# Side-chain substitutions in a minibinder against a MarR-type domain

A surface that mixes charged side chains, exposed backbone and a few leucines poses a chemical problem: a binder must cover the hydrophobic groups while compensating the polar ones for the water they lose. Such a site was addressed here on an HTH marR-type domain-containing protein from unclassified Acidobacteriota, using a 93-residue minibinder. All structures were models, and every outcome was a prediction computed from them rather than a measurement.

Target sequence: MASGLSVSQVLMQRIARDYEEQPGLRLTPQQARRLWDLDGPTCGAVLTALVDAGVLQRSADGRFVRRLRTG

Starting binder: PAEKLLNLVKELLEEVKDKKLILAIGMFILNLVQGKGNSPPSSFLELFKDIIDEELVEKILKIAEEIYKNNPPEKYDEIEEKIFDIIIKRLRQ

Computed backbone of the complex, before any changes:
């Protein structure tokens, strides 16, 4: 659990867990940075990675939301 | 009218101690502002009624009413930013 995880991977797991526990999160990049107390580049990289991984998606208004699955 | 809404949000969140619940309630309120009147408040509140007492539900409903009744759409971005600030400050206490 501790070994083999980078700081970015730990942040991705934490943010993914927060969205799982709070599915109604709809955050701009600036709001996300403030909620998780991250600098802009770190927060942007983690959120983008979560979108690429299929955990999050960007809504039409540019907010980061939990990706919903049909079925 | 916006000041009344912001004070109601502040007062509500100060009554809640659980940080996960503070975030859940805060995000519900924020989604009402962001949803441009689309989210039905009664169905969303049914998800919370087993978690919070009826006094808090009544305060949440009053806030929902203020959002839909008194806030013109052109001010939603400003109000959203201020509500988010209240939520963050409360989470950090």
């Amino acid at each position: 659990m501790a070994s083999g995880l980078s700081v970015s991977q730990v942040l991705m797991q934490r943010i993914a867990r927060d969205y799982e526990e709070q599915p109604g999160l709809r955050l701009t990049p600036q709001q996300a940075r403030r909620l998780w107390d991250l600098d802009g580049p770190t927060c942007g990289a983690v959120l983008t990675a979560l979108v690429d991984a299929g955990v999050l998606q960007r809504s039409a208004d540019g907010r980061f939301v939990r990706r919903l699955r049909t079925g | 009218p916006a000041e009344k809404l912001l004070n109601l949000v502040k007062e509500l969140l100060e009554e809640v101690k659980d940080k996960k619940l503070i975030l859940a309630i805060g995000m519900f309120i924020l989604n009402l502002v962001q949803g441009k009147g689309n989210s039905p408040p009664s169905s969303f509140l049914e998800l919370f009624k087993d978690i919070i007492d009826e006094e808090l539900v009544e305060k949440i409903l009053k806030i929902a009413e203020e959002i839909y009744k008194n806030n013109p759409p052109e001010k939603y971005d400003e109000i959203e930013e201020k509500i988010f600030d209240i939520i963050i400050k409360r989470l950090r206490q």

In the starting model, binder helix 2 and the loop after it lay along the target loop from Gln22 to Arg26. Binder helix 5 met the target's helical Gln31, Arg34 and Leu35, and Arg63 on a strand. Each candidate was made from, and compared with, the best design so far.

## Leucine 30 to tyrosine and glutamate 80 to arginine

This candidate ranked far lower. Binder Glu80 had formed a hydrogen bond with target Gln31 and a salt bridge with Arg63, while Leu30 had no steady target contact. The candidate could not be placed reliably on the target. A positive charge facing Arg63 was a plausible cause, although the tyrosine may have contributed.

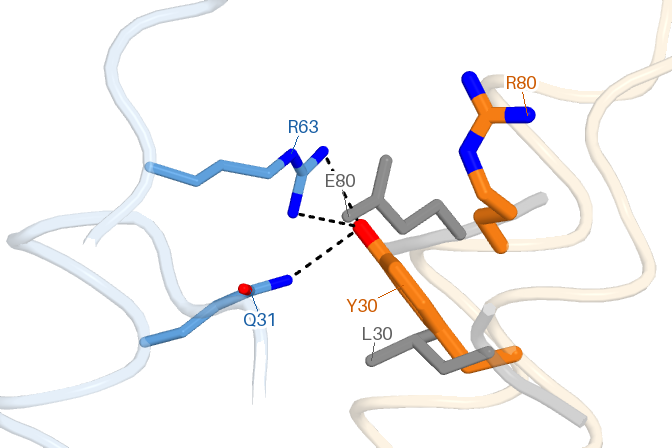
Glutamate 80 to arginine and leucine 30 to tyrosine, with target Gln31 and Arg63; in close-ups, old side chains are gray, new ones orange and target residues blue. These views use one predicted model apiece and draw its polar contacts as dashes; only those that persist from model to model count as bonds in the text.

## Lysine 20 to glutamate and glutamine 34 to lysine

The pair gave a large predicted loss. Binder Lys20 had formed a salt bridge with target Glu21; glutamate kept the backbone hydrogen bond to Gln22 but faced Glu21 with a like charge. Binder Gln34 had hydrogen-bonded to target Arg26 and rested against Arg63, whereas lysine merely brought positive charge near Arg63. Repulsion at either position could have accounted for the result.

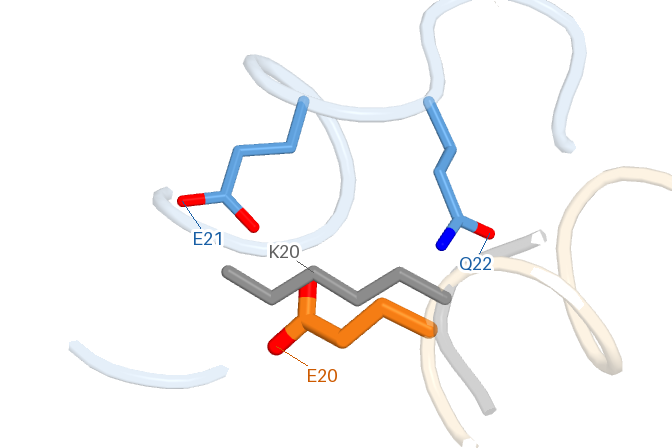
Lysine 20 to glutamate, with target Glu21 and Gln22.

## Leucine 23 to phenylalanine and isoleucine 88 to threonine

Predicted affinity was lower. Binder Phe23 extended the leucine's packing on target Gln22 to Asp18 and Leu35, and Thr88 still touched Leu35. However, binder Lys20 lost its backbone bond to target Gln22, and Gln34 left target Arg63. The ring may have displaced its neighbours, or threonine may have been too polar a partner for leucine.

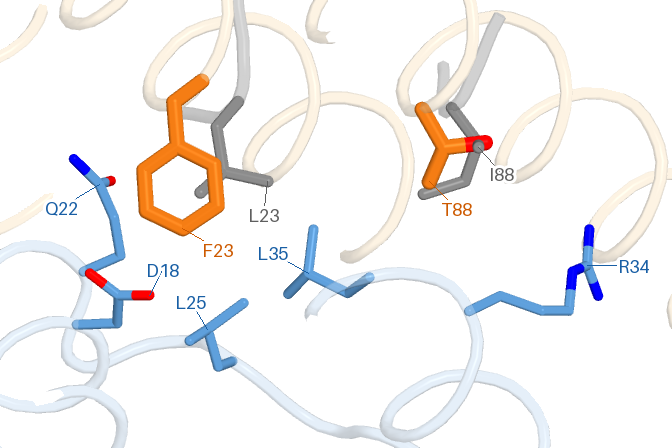
Leucine 23 to phenylalanine and isoleucine 88 to threonine, with target Asp18, Gln22, Leu25, Arg34 and Leu35.

## Isoleucine 88 to methionine and leucine 91 to phenylalanine

These substitutions were predicted to weaken binding. Binder Met88 lay against target Leu35 as isoleucine had, and Phe91 only grazed it, as leucine had. The contacts did not explain the loss.

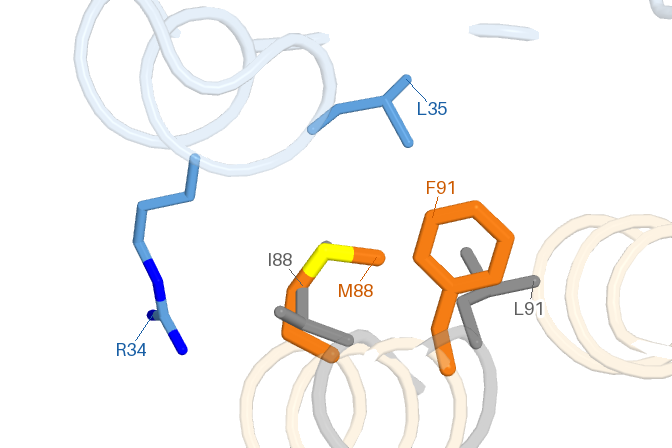
Isoleucine 88 to methionine and leucine 91 to phenylalanine, with target Arg34 and Leu35.

## Glutamine 34 to glutamate and isoleucine 88 to tryptophan

A large loss was predicted, and no dependable binding arrangement emerged. Glutamate might have complemented the target arginines beside binder Gln34, but target Asp61 was also nearby. Tryptophan may have been too bulky for the space Ile88 filled against target Leu35.

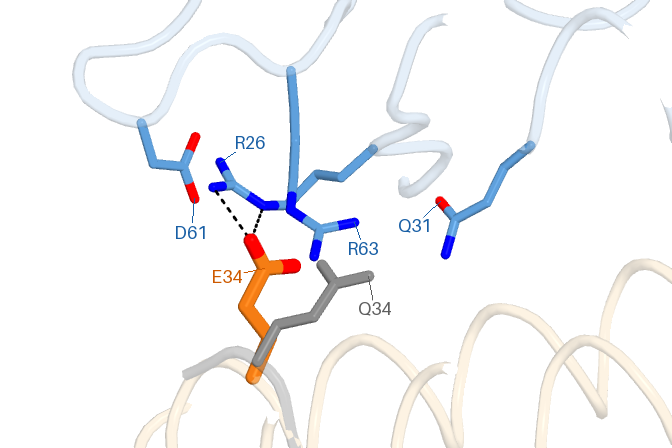
Glutamine 34 to glutamate, with target Arg26, Gln31, Asp61 and Arg63.

## Methionine 27 to glutamine and valine 33 to isoleucine

This candidate ranked higher and became the best design so far, with both substitutions carried forward. Binder Met27 had packed against target Leu25. Glutamine kept that contact, reached Arg26 and hydrogen-bonded to its backbone, while binder Leu23 also settled against target Leu25. An amide of similar length to methionine can cover a leucine and still satisfy exposed backbone. Position 33 made no steady target contact in either form, so Gln27 was the likelier contributor, though it was not tested alone.

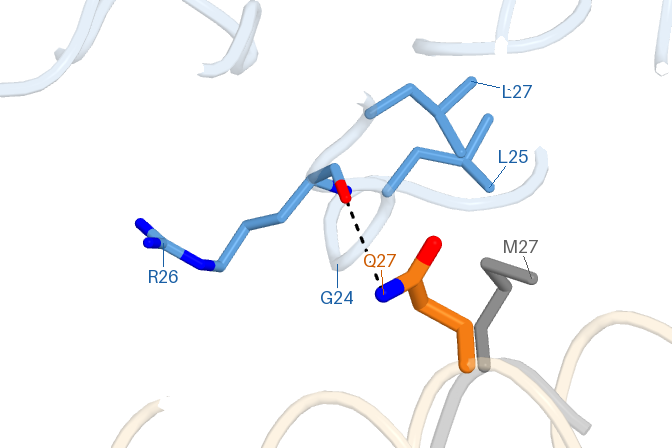
Methionine 27 to glutamine, with target Gly24, Leu25, Arg26 and Leu27.

## Leucine 47 to aspartate and leucine 56 to asparagine

The result was a predicted gain, and both substitutions were kept in the new best design so far. Neither leucine had engaged the target steadily. Asp47, on binder helix 3, lay against target Pro23 and Gly24 and formed a salt bridge with Arg66. Binder Phe48 also met target Gly24, and binder Asn31 met Arg26. Asn56, on helix 4, stayed out of the interface, suggesting that the short carboxylate mattered more by drawing another helix into contact.

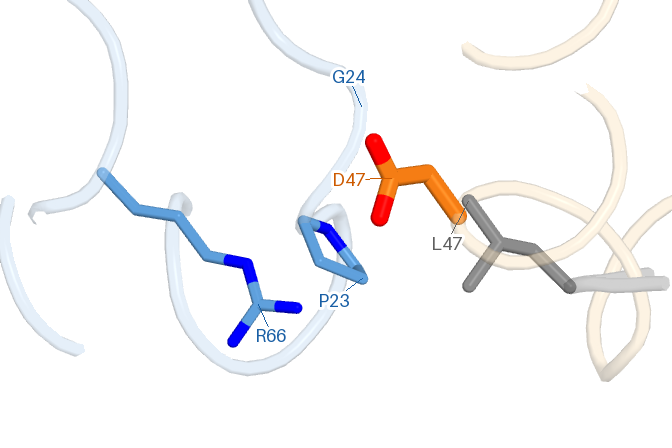
Leucine 47 to aspartate, with target Pro23, Gly24 and Arg66, and the old binder laid onto the new pose.

## Asparagine 31 to arginine and glutamate 80 to leucine

Predicted affinity was much lower, and the model gave no trustworthy complex. Binder Asn31 had hydrogen-bonded to the backbone of target Gly24 and leaned on Arg26, where a long cation would probably fit poorly. Leucine at 80 could reproduce neither of the glutamate's polar bonds to target Gln31 and Arg63.

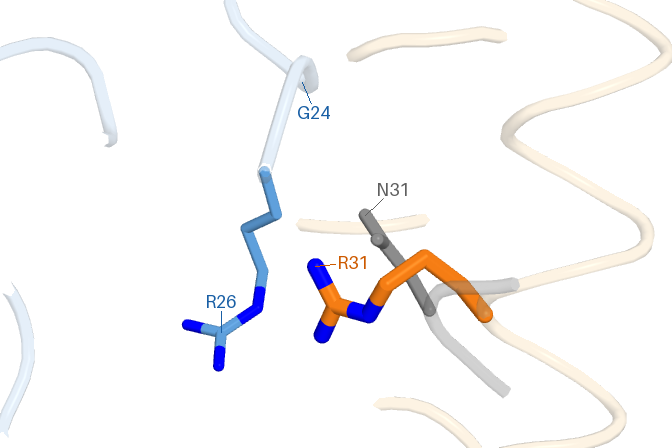
Asparagine 31 to arginine, with target Gly24 and Arg26.

## Glutamine 34 to methionine and arginine 92 to lysine

Together these were predicted to be harmful. Binder Met34 gave up the contacts with target Arg26 and Arg63. Binder Arg92 had hydrogen-bonded to the backbone of target Arg34, but lysine only brushed Arg34 and Asp37. Binder Phe84 and Ile88 gained packing, while Asp47 lost its hold on the target loop. The extra packing apparently did not repay these losses.

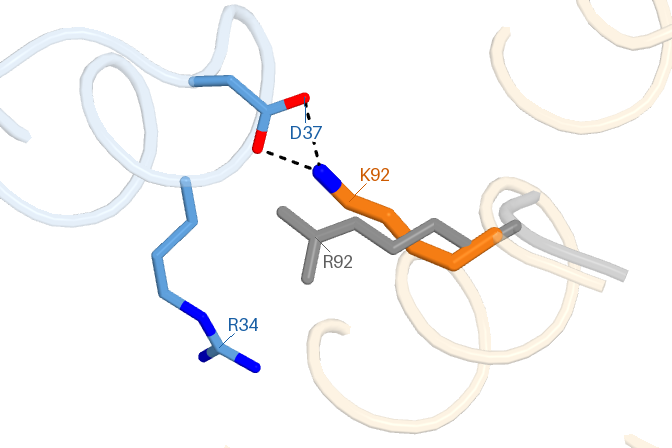
Arginine 92 to lysine, with target Arg34 and Asp37.

## Alanine 24 to leucine and glutamate 80 to tryptophan

The candidate ranked much lower, with its placement on the target unresolved. Binder Ala24 had only skimmed target Gln22, and leucine may have crowded that loop. Tryptophan at 80 removed the charge that had paired with target Arg63 and added considerable bulk.

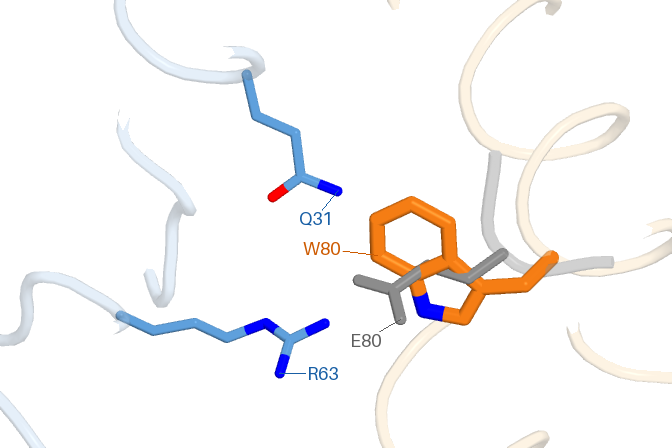
Glutamate 80 to tryptophan, with target Gln31 and Arg63, and the variant laid onto the earlier design's pose.

## Alanine 24 to lysine and isoleucine 88 to valine

This combination produced a predicted loss. Binder Lys24 made fuller contact with target Gln22, but the shorter Val88 no longer packed on Leu35 and scarcely reached Arg34. Binder Asn31 and Asp47 also lost packing against the target loop. Uncovering Leu35 or nudging the loop could each have been responsible.

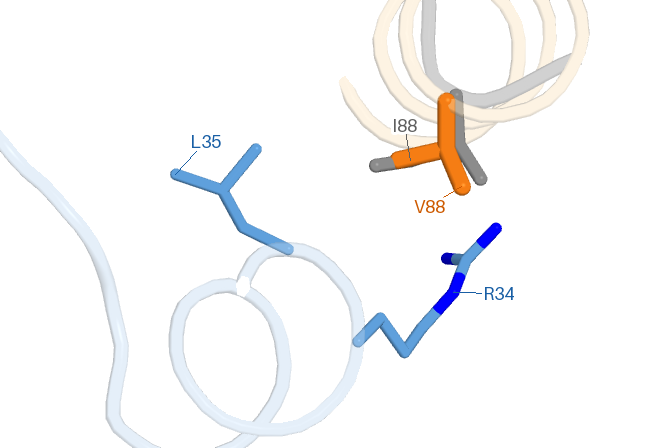
Isoleucine 88 to valine, with target Arg34 and Leu35.

## Glutamate 80 to arginine and aspartate 85 to serine

The pair was predicted to be strongly harmful, and no reliable complex was obtained. Binder Glu80 and Asp85 had formed salt bridges with target Arg63 and Arg34, respectively. Reversing one charge and removing the other probably left helix 5 poorly matched to this positive surface.

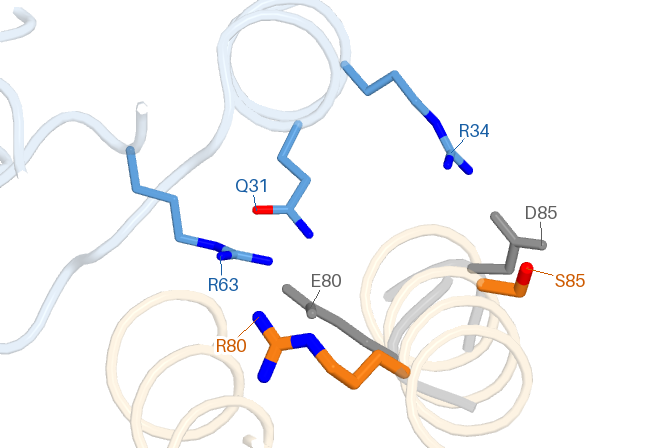
Glutamate 80 to arginine and aspartate 85 to serine, with target Gln31, Arg34 and Arg63, and the variant laid onto the earlier design's pose.

## Alanine 24 to serine and leucine 91 to phenylalanine

Predicted affinity fell sharply. Both new residues improved on the faint contacts of the old: binder Ser24 hydrogen-bonded to target Gln22, and Phe91 packed on Leu35. Yet binder Asn31 lost its contacts with target Gly24 and Arg26, and Asp47 moved off Gly24. The local additions seemed to come at the expense of the established fit along the loop.

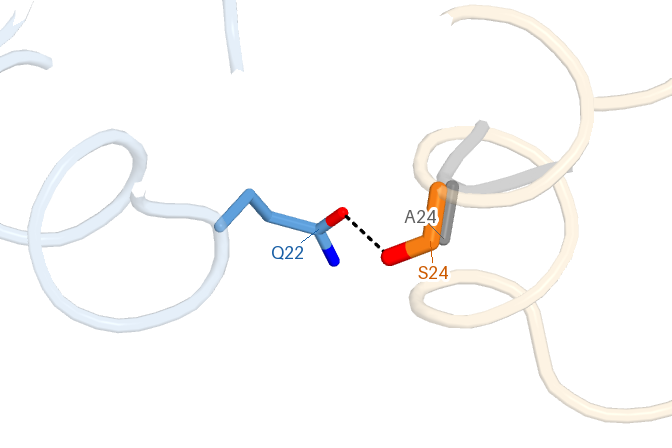
Alanine 24 to serine, with target Gln22.

## Isoleucine 51 to histidine and aspartate 85 to glutamine

These substitutions ranked lower. Binder Ile51, in a loop, had lightly touched target Glu21, Gln22 and Pro23, whereas histidine made no steady contact. Neutral Gln85 replaced the salt bridge to target Arg34 with a glancing touch, a plausible cost. Binder Asn31 and Asp47 again lost packing on the target loop.

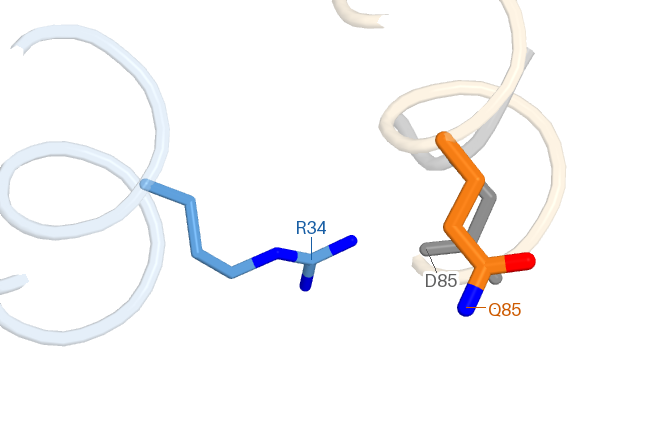
Aspartate 85 to glutamine, with target Arg34.

## Phenylalanine 84 to valine and arginine 92 to lysine

Binding was predicted to weaken greatly. Binder Val84 touched target Gln31 and Arg34, as the ring had, and also Leu35, but Lys92 lost the backbone bond to Arg34. The binder shifted: its Gln27 and Asn31 found target Asp18 and Gln22, respectively, while its Lys20 and Leu23 lost contacts with the loop. The ring's volume may have helped set the binder's position.

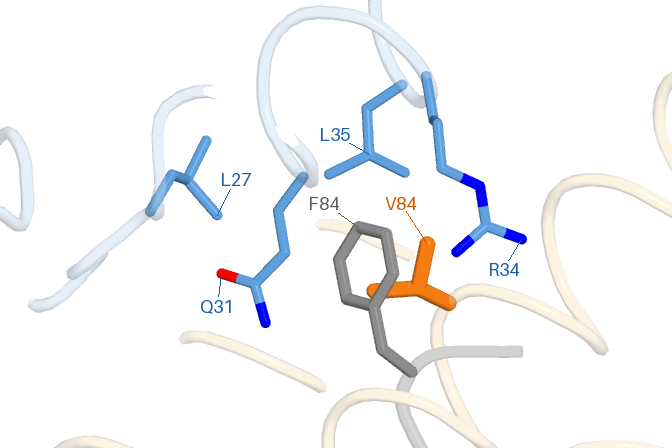
Phenylalanine 84 to valine, with target Leu27, Gln31, Arg34 and Leu35.

## Alanine 24 to threonine and glutamine 34 to tyrosine

This candidate showed a large predicted loss. Binder Thr24 gained a backbone hydrogen bond with target Gln22 as Lys20 lost its own. Binder Tyr34 lay against target Arg26 without the glutamine's hydrogen bond or its contact with Arg63, and Asp47 slipped off the target loop. The ring appeared a poor replacement for the amide, though threonine may have shared the cost.

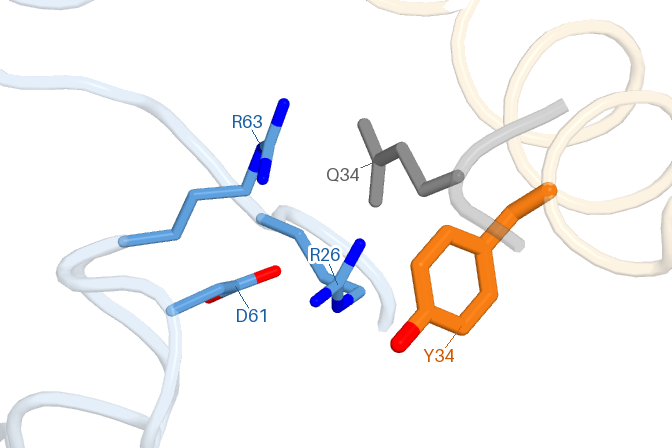
Glutamine 34 to tyrosine, with target Arg26, Asp61 and Arg63.

## Asparagine 31 to glutamate and glutamine 34 to aspartate

The two acids ranked far lower. Both formed salt bridges with target Arg26, and binder Asp34 also paired with Arg63. However, Asp34 sat near target Asp61, binder Glu31 lacked the hydrogen bond to the Gly24 backbone, and Glu80 lost its bond to target Gln31, although Ile88 gained packing on target Arg34. A carboxylate cannot donate hydrogen bonds as an amide does, which may have outweighed the added attraction.

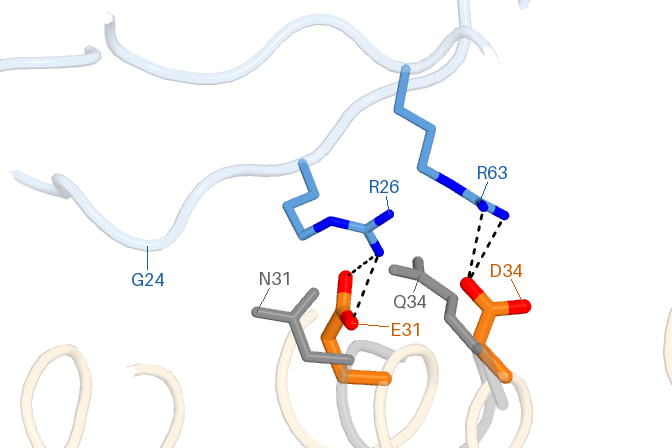
Glutamine 34 to aspartate and asparagine 31 to glutamate, with target Gly24, Arg26 and Arg63.

## The resulting design

The best design overall carried methionine 27 to glutamine, valine 33 to isoleucine, leucine 47 to aspartate and leucine 56 to asparagine. It ranked higher than the starting binder, and its interface was modelled with confidence.

Final binder: PAEKLLNLVKELLEEVKDKKLILAIGQFILNLIQGKGNSPPSSFLEDFKDIIDEENVEKILKIAEEIYKNNPPEKYDEIEEKIFDIIIKRLRQ

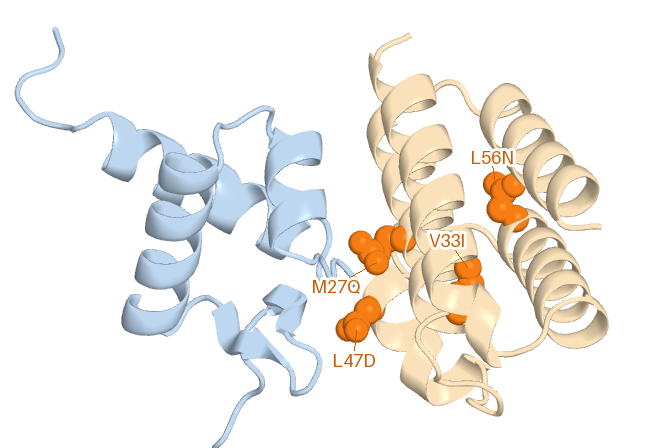
The whole final complex, with the target pale blue, the binder pale orange and side chains that differ from the start as orange spheres.

## What this target wants from a binder

Because substitutions came in pairs, preferences at single positions remained inferences. Along the target loop, the predictions favored neutral amides at binder positions 27, 31 and 34, bonding to the Arg26 backbone, the Gly24 backbone and the Arg26 side chain, respectively. Binder Lys20, Leu23 and Phe48 completed this face, with a small alanine at 24.

For the target's Arg66, Arg63 and Arg34, the predictions favored acids at binder positions 47, 80 and 85, respectively. They also favored a bulky phenylalanine at 84 against target Gln31 and Arg34, isoleucine at 88 against Leu35, and arginine at 92 to reach the Arg34 backbone.

The predictions argued against replacing Glu80, since every candidate that did so lost a reliable placement. They also disfavored like charges facing each other, either charge at binder positions 31 and 34, larger residues at 23, 24 or 91, and a smaller one at 84. New contacts, even salt bridges, brought no predicted benefit in candidates that gave up the binder's existing hydrogen bonds to the target loop.